The binder, an antibody Fv, covers a surface of a bacterial DUF4286 domain-containing protein that runs along a glutamate-rich helix, through a short loop and onto a strand, taking in nonpolar side chains from a neighboring helix.

Target: MTAYLIVKSDTSNVNKKEFDDWYQTEHLIEAQEAFRSFSTKRGWIKDTKFHVAIYKFKNISDAEKAISSKNLEILIQKFDLKWDYKVKRTRELLDLAQEI

Starting design: VH: EVQLLESGGGLVQPGGSLRLSCAASGFTVNDYKMSWVRQAPGKGLEWVSSINPKEGTTYYADSVKGRFTISRDNSKNTLYLQMNSLRAEDTAVYYCARFASLLKGFPDNTEVWGQGTTVTVSS VL: QAVLTQPASLSASPGASASLTCTLRSGDSIEGIPIYWYQQKPGSPPQYLLRYKFEEDKQQGSGVPSRFSGSKDASANAGILLISGLQSEDEADYYCMIRDFGKSVFGGGTKLTVL

A model of the two together, with the target as the first chain:
């Protein structure tokens, strides 16, 4: 069944416009390449400073491989250095149970 | 009307240096991922280096890392490849390319290649 | 390290079809990866033909005839460039490419001869 990696970023301590621009022009594409996700989307939780990136996978096994990969380690290092460790993130795997 | 013109190729001895230029017209270089791709005589295509739009993160093939530097000058709308410590295996035609975007809704997805400039490294 | 393998040569008759393969070696499945295809004629730079990821996520290059199409063979872990209705001007070298975490990887190329 389809699975997702959901990455939520708290941008309260950085410039939101700079974060949005950087994600648009570099980070989302490179993360998709690093994870080999089928499709990727991102957005903002309405009326908050929380950014959400959503990576689609064929199954939960592929999503688990992505979050345990060397590529994720590299992405984390680049992210934290770029934002001076001021952006806290959560990563959650969603194993899709139903789609209608 | 979108064009890429490479220049700066030539004959150089091993250990020498060359700087390649890629003049762009019809678009803004800073808005696109730009790349250098080379082709040795009688061989296939080999990706050399890329520079990301805006922030300018750079990537290099292992065969050139530490010797080549990709850069751009936005005021001249020009991409560069500085090649140092040249070796015989660097002999190739060097192409400048603007790669297509994967972003949905991105207004220009057309991939464009220059005509190439020849680098020959020999004693 | 991603490696793309293409047969060195392929021959086909005018009016027939040619099926050019691009096999991804080891580790990763080709199914989720966009495959880019290029044509190169002697003395000319490469020209972008098309990209194929899925039927719902593909792109034809500008001015590229619809007789050029992409697909995949999951059992072979390969991308496929199909050229139907072969014409003499289709004689060229054909390259596949994938993006790999900021980098690009080309296949070795296939020389297509139209006899």
């Amino acid at each position: 069944m389809t699975a997702y990696l959901i990455v939520k970023s708290d941008t309260s301590n950085v410039n939101k416009k700079e974060f949005d621009d950087w994600y648009q022009t570099e980070h989302l594409i490179e993360a998709q390449e690093a994870f080999r996700s089928f499709s990727t989307k991102r957005g903002w939780i309405k009326d908050t400073k929380f950014h959400v990136a959503i990576y689609k996978f064929k199954n939960i096994s592929d999503a688990e491989k992505a979050i345990s990969s060397k590529n994720l380690e590299i992405l984390i290092q680049k992210f934290d250095l770029k934002w001076d460790y001021k952006v806290k993130r959560t990563r959650e795997l969603l194993d899709l149970a139903q789609e209608i | 009307e979108v064009q890429l013109l490479e220049s700066g190729g030539g004959l150089v001895q091993p250990g020498g240096s060359l700087r390649l230029s890629c003049a762009a017209s019809g678009f803004t270089v800073n808005d696109y991922k730009m790349s250098w791709v080379r082709q040795a005589p009688g061989k296939g295509l080999e990706w050399v280096s890329s520079i990301n739009p805006k922030e300018g993160t750079t990537y290099y093939a292992d065969s050139v890392k530490g010797r080549f530097t990709i850069s751009r000058d936005n005021s001249k709308n020009t991409l560069y490849l500085q090649m140092n410590s040249l070796r015989a295996e660097d002999t190739a035609v060097y192409y400048c390319a603007r790669f297509a975007s994967l972003l949905k809704g991105f207004p220009d997805n057309t991939e464009v290649w220059g005509q190439g400039t020849t680098v020959t490294v020999s004693s | 390290q991603a490696v793309l393998t293409q047969p060195a040569s392929l021959s086909a008759s005018p009016g027939a079809s040619a099926s050019l393969t691009c096999t991804l070696r080891s580790g990763d499945s080709i199914e989720g990866i966009p495959i880019y295809w290029y044509q190169q004629k002697p003395g000319s730079p490469p020209q972008y033909l098309l990209r194929y990821k899925f039927e719902e996520d593909k792109q034809q290059g500008s001015g590229v005839p619809s007789r050029f199409s992409g697909s995949k063979d999951a059992s072979a872990n390969a991308g496929i460039l199909l050229i139907s209705g072969l014409q003499s001007e289709d004689e060229a070298d054909y390259y596949c490419m994938i993006r790999d975490f900021g980098k690009s990887v080309f296949g070795g190329g296939t020389k297509l001869t139209v006899l």

All structures and outcomes here are computed predictions, not measurements. Numbering is sequential along each chain; binder residues are marked VH or VL, and unmarked residues are the target's.

## Trial 1: Three serines and a leucine

Serine goes in place of VH Asn52, Thr57 and Thr110, and leucine in place of VL Phe101. VH Asn52 hydrogen-bonds to Glu26 and Glu30, VH Thr57 bonds to Glu26, and VH Thr110 makes no consistent contact. VL Phe101 rests against Glu30, Ala34, Asn71, Ile74 and Leu75.

In this variant, the predicted interaction is preserved, and the parent sequence stays. The serines at VH 52 and 57 still bond to Glu26, and the leucine reaches Ala34, Ile74 and Leu75. Several polar links disappear, but the similar side chains apparently retain enough.

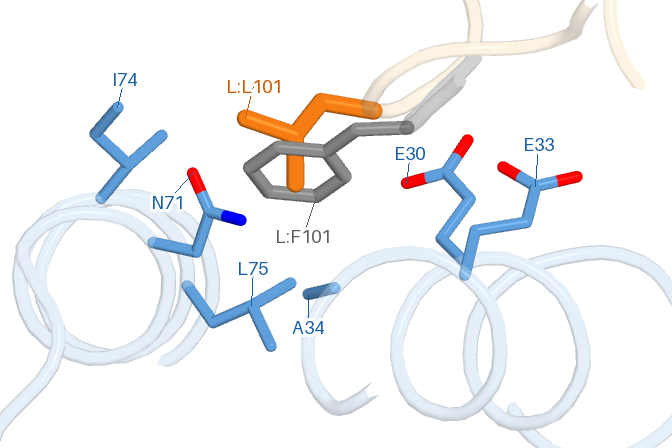
Leucine (orange) in place of VL Phe101 (gray), with target residues including Ala34, Ile74 and Leu75 in blue. Here and below, any dashes link polar atoms that lie close in one sampled model; the text counts only contacts that most of the models share.

## Trial 2: VH 52

Isoleucine goes in place of VH Asn52, the partner of Glu26 and Glu30. Against the parent sequence, the variant is predicted to bind far more weakly. Isoleucine only grazes Glu26, and both hydrogen bonds vanish. These carboxylates probably need a donor, which asparagine and serine offer and a branched hydrocarbon cannot.

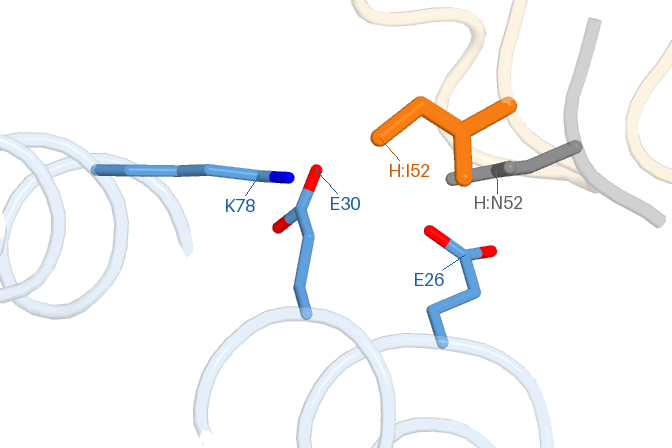
Isoleucine in place of VH Asn52, with Glu26, Glu30 and Lys78.

## Trial 3: VH 57 and 103

Valine goes in place of VH Thr57, which bonds to Glu26, and phenylalanine in place of VH Leu103, which brushes Gln24. Predicted binding trails the parent sequence badly, and the Fv cannot be placed reliably. Valine has threonine's shape without its hydroxyl, so a lost bond is plausible, but the added ring could also be responsible.

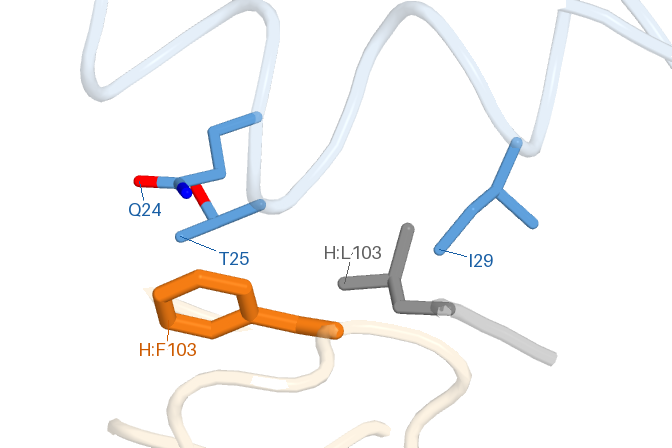
Phenylalanine in place of VH Leu103, with Gln24, Thr25 and Ile29.

## Trial 4: CDR-H2, H3 and L3

Tyrosine goes in place of VH Asn52, serine in place of VH Glu55, arginine in place of VH Ser101, and leucine in place of VL Phe101. Two of these revisit the glutamates and the nonpolar patch. VH Glu55 touches Trp22 and pairs with Lys82, while VH Ser101 has no lasting partner.

Owing to these substitutions, the modelled complex weakens. VH Tyr52 leans on Glu26 without bonding to either glutamate, and VH Ser55 trades the salt bridge for a bond to Glu26. The arginine skims Gln24, and the leucine holds only Ala34 and Ile74. Given trial 2, VH 52 is a likely contributor.

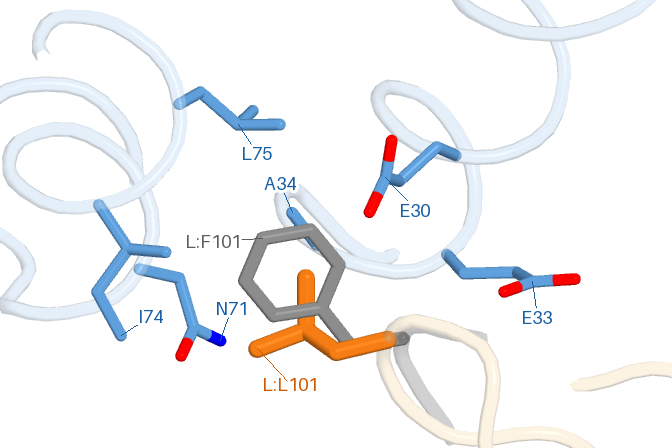
Leucine in place of VL Phe101, with Ala34, Asn71, Ile74 and Leu75.

## Trial 5: VL 32

Proline goes in place of VL Gly32, which scarcely reaches Arg36, Ser37 and Phe38. In the proline variant, the predicted interaction is strengthened, and it becomes the parent sequence. The ring settles against Arg36 and Phe38, probably filling space and stiffening CDR-L1. This seems to outweigh losses elsewhere, including the bond from VH Asn52 to Glu26.

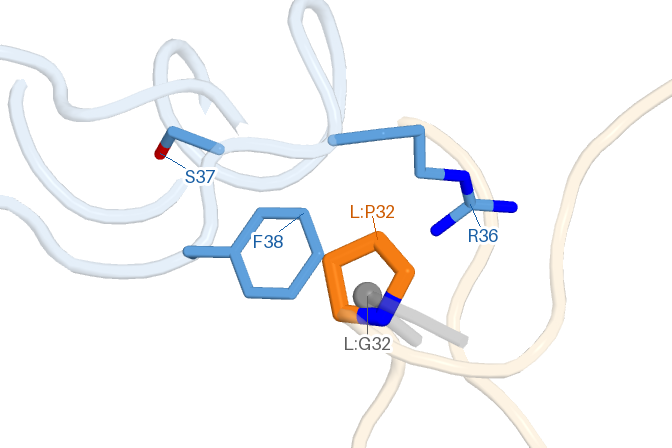
Proline in place of VL Gly32, with Arg36, Ser37 and Phe38.

## Trial 6: VH 102 and 104

Isoleucine goes in place of VH Leu102, which lightly touches Ile29, and arginine in place of VH Lys104, which has no regular contact. Variant and parent sequence are predicted to bind about equally, so neither substitution is kept. The isoleucine grazes Gln32 and the arginine finds no partner, consistent with conservative changes at the rim.

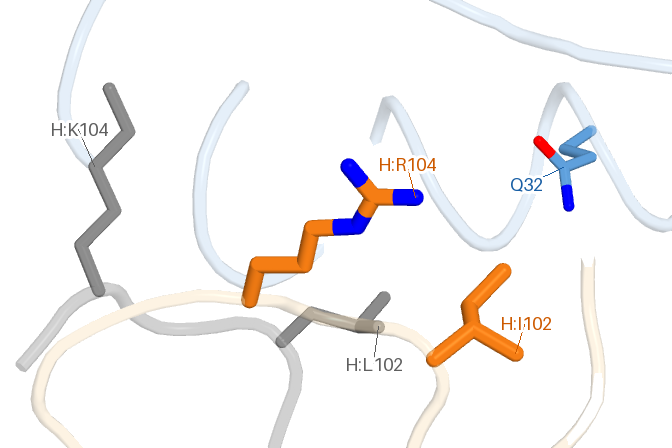
Isoleucine and arginine in place of VH Leu102 and Lys104, with target Gln32 and the old binder overlaid on the new pose.

## Trial 7: VL 101

Asparagine goes in place of VL Phe101, whose ring covers the patch around Ala34, Ile74 and Leu75. Computed binding trails that of the parent sequence. A backbone bond to Glu33 survives, but the packing is gone, presumably because a small amide is a poor match for nonpolar surface.

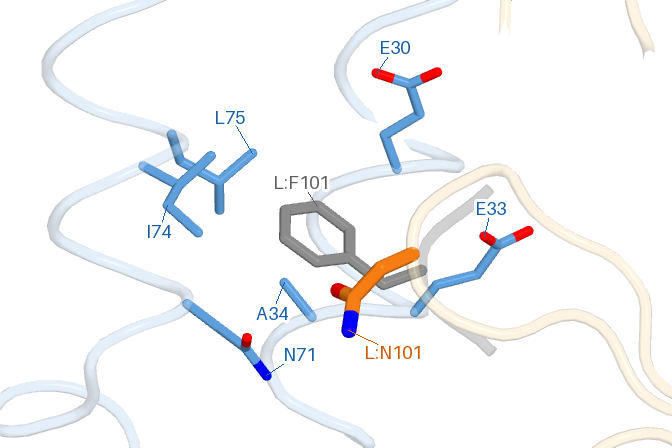
Asparagine in place of VL Phe101, with Glu33, Ala34, Ile74 and Leu75.

## Trial 8: VH 59

Phenylalanine goes in place of VH Tyr59, which hydrogen-bonds to Glu30. With this substitution, the predicted complex weakens. The ring makes only glancing contact with Glu30 and Lys78, and VH Asn52 also loses its bond to Glu30. The hydroxyl likely helps hold this polar network together.

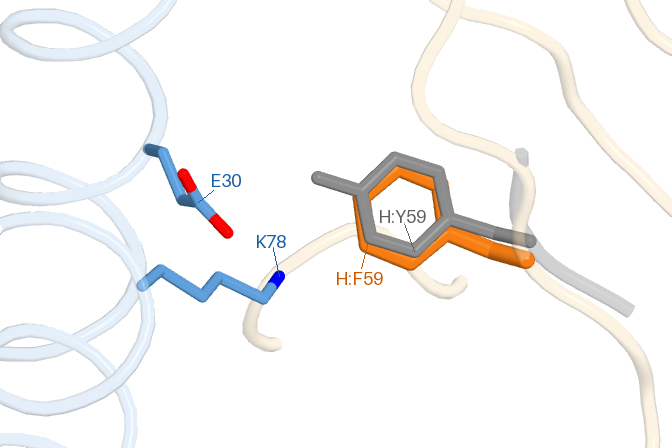
Phenylalanine in place of VH Tyr59, with Glu30 and Lys78.

## Trial 9: Two arginines

Arginine goes in place of both VH Glu55 and VL Lys53. The glutamate lies against Trp22 and Glu26 and pairs with Lys82; the lysine bonds to the backbone of Phe38.

In this variant, the modelled interaction is strengthened, and both substitutions enter the parent sequence. VL Arg53 bonds to Gln32 and the backbones of Ser37 and Phe38. VH Arg55 has no stable contact, though VH Asn52 regains its bond to Glu26. The gain could reflect the extra donors at VL 53, less repulsion near the acidic helix, or both.

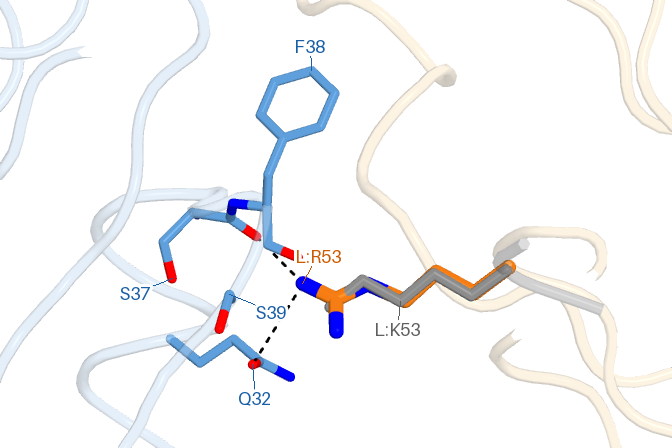
Arginine in place of VL Lys53, with Gln32, Ser37, Phe38 and Ser39.

## Trial 10: VL 33

Threonine goes in place of VL Ile33, which sits against Arg36. The variant is expected to bind much like the parent sequence, which is retained. Threonine makes the same contact, so either beta-branched side chain seems adequate.

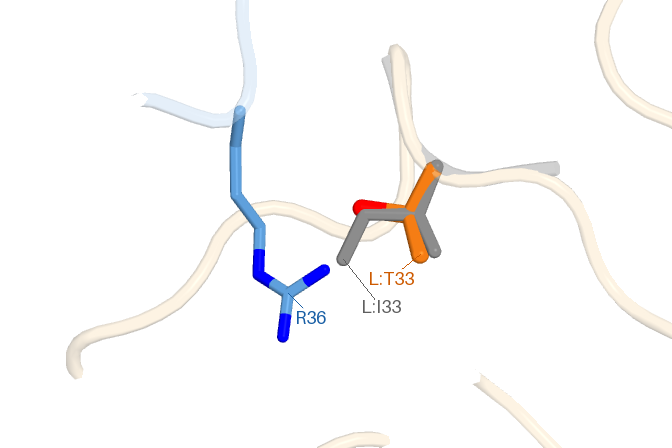
Threonine in place of VL Ile33, with Arg36.

## Trial 11: VL 32 and 101

Phenylalanine goes in place of VL Pro32, which contacts Arg36 and Phe38, and glutamate in place of VL Phe101 on the nonpolar patch. Predicted binding falls far behind the parent sequence, with no trustworthy arrangement to inspect. A carboxylate near Glu30 and Glu33 should be unfavorable, and the larger ring may crowd CDR-L1, but the effects cannot be separated.

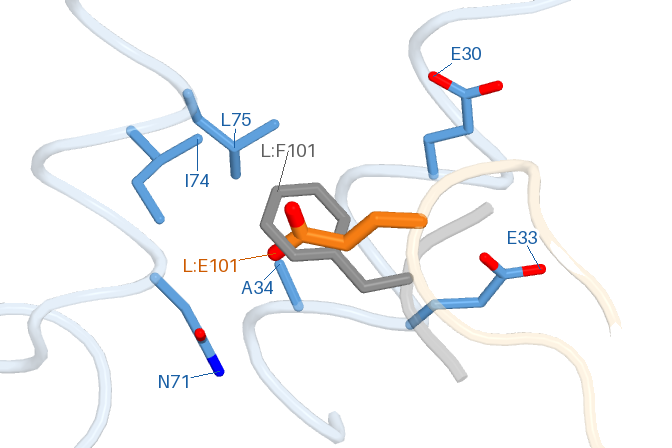
Glutamate in place of VL Phe101, with Glu30, Glu33, Ala34 and Leu75.

## Trial 12: Four polar side chains

Asparagine goes in place of VH Pro53, glutamine in place of both VL Ile33 and VL Asp100, and serine in place of VL Phe101. The old residues respectively touch Thr25, lean on Arg36, form a salt bridge with Arg36 and cover the nonpolar patch.

Owing to these changes, the computed complex weakens greatly, and its geometry is uncertain. The serine probably repeats the problem of trial 7, perhaps compounded by removing a charge partner of Arg36.

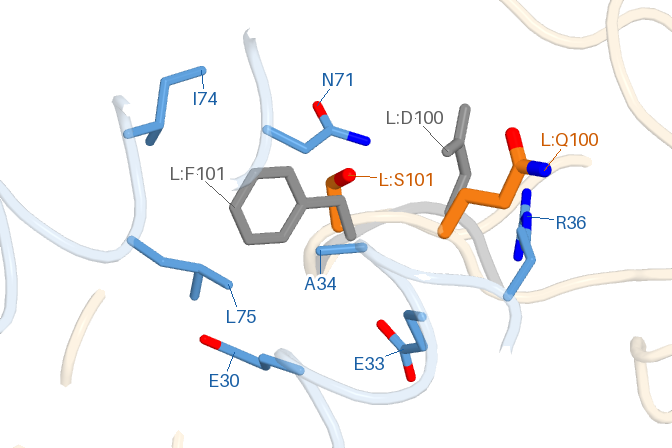
Serine and glutamine in place of VL Phe101 and Asp100, overlaid on the earlier design's pose, with target Glu33, Ala34, Arg36 and Leu75.

## Trial 13: CDR-H2, L1 and L2

Leucine goes in place of VH Tyr59, aspartate in place of both VL Glu31 and VL Arg53, and phenylalanine in place of VL Ile33. The tyrosine bonds to Glu30 and Lys78, the glutamate meets Phe38 and Lys58, the arginine bonds to Gln32, Ser37 and Phe38, and the isoleucine touches Arg36.

In this variant, the predicted interaction is severely weakened, and no dependable placement emerges. Leucine lacks the hydroxyl implicated in trial 8, and aspartate cannot donate to backbone carbonyls, so several losses may add up.

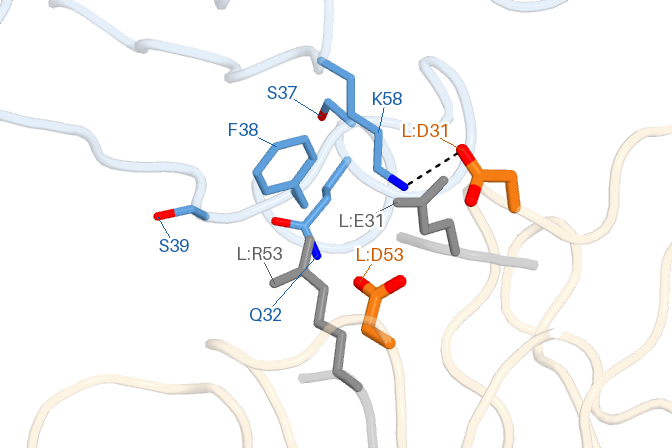
Aspartate in place of VL Arg53 and Glu31, with target Gln32, Ser37, Phe38 and Lys58.

## Trial 14: VL 99

Tyrosine goes in place of VL Arg99, which lies along Glu33 and bonds through its backbone to Arg36. The variant is predicted to bind more weakly than the parent sequence. Both contacts persist, so they do not explain the result. VH Asn52 and VH Tyr59 lose bonds to Glu30 and Lys78 respectively, possibly because the rigid ring shifts the Fv.

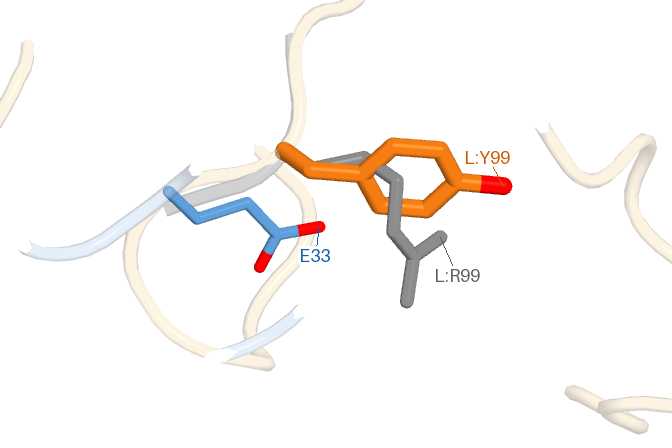
Tyrosine in place of VL Arg99, with Glu33.

## Trial 15: CDR-H3, L1 and L3

Arginine goes in place of VH Leu103, threonine in place of VL Ile33, glycine in place of VL Arg99, and leucine in place of VL Phe101. VH Leu103 skims Gln24, Thr25 and Ile29, while the VL side chains meet Arg36, Glu33 and the nonpolar patch, respectively.

Predicted binding surpasses that of the parent sequence, and all four are kept. VH Arg103 rests on Thr25, bringing positive charge to the acidic helix. VL Thr33 and VL Gly99 maintain their contacts with Arg36, VL Leu101 covers Ala34, Asn71 and Leu75, and the backbone of VL Asp100 gains a bond to Glu33. Glycine may let CDR-L3 settle closer, but no substitution can be credited alone.

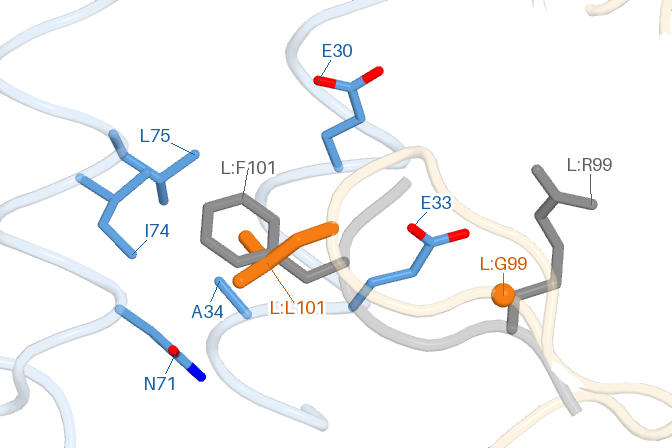
Leucine and glycine in place of VL Phe101 and Arg99, with target Glu33, Ala34, Asn71 and Leu75.

## What the target favors

The best design combines trials 5, 9 and 15 and is predicted to bind far better than the start.

Final design: VH: EVQLLESGGGLVQPGGSLRLSCAASGFTVNDYKMSWVRQAPGKGLEWVSSINPKRGTTYYADSVKGRFTISRDNSKNTLYLQMNSLRAEDTAVYYCARFASLRKGFPDNTEVWGQGTTVTVSS VL: QAVLTQPASLSASPGASASLTCTLRSGDSIEPTPIYWYQQKPGSPPQYLLRYRFEEDKQQGSGVPSRFSGSKDASANAGILLISGLQSEDEADYYCMIGDLGKSVFGGGTKLTVL

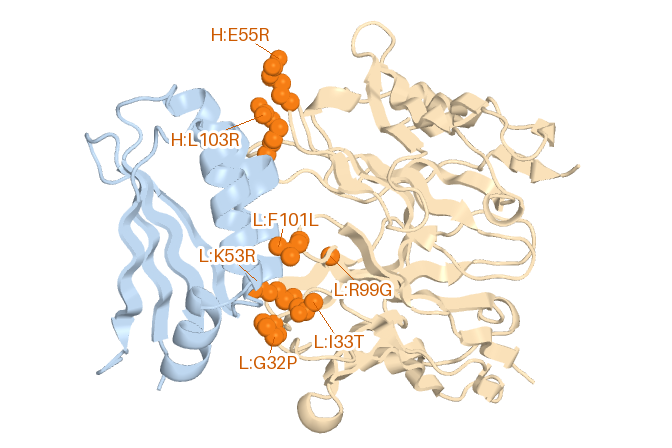
The final complex, with the target pale blue, the binder pale orange and side chains that differ from the start as orange spheres.

At Glu26 and Glu30, the predictions favor compact hydrogen-bond donors at VH 52 and probably VH 57, with tyrosine at VH 59. Arginines at VH 55 and 103 appear to suit this acidic helix, though neither is tested alone. The patch around Ala34 and Leu75 favors phenylalanine or leucine at VL 101.

From Arg36 to Phe38, the favored arrangement has proline at VL 32, a long basic donor at VL 53, and acidic residues at VL 28 and 100 pairing with Arg36. VL 33 accepts isoleucine or threonine, and VL 99 can be glycine, at least in the final combination. The predictions argue against removing donors from the target's glutamates, putting a polar or acidic side chain at VL 101, or placing tyrosine at VL 99.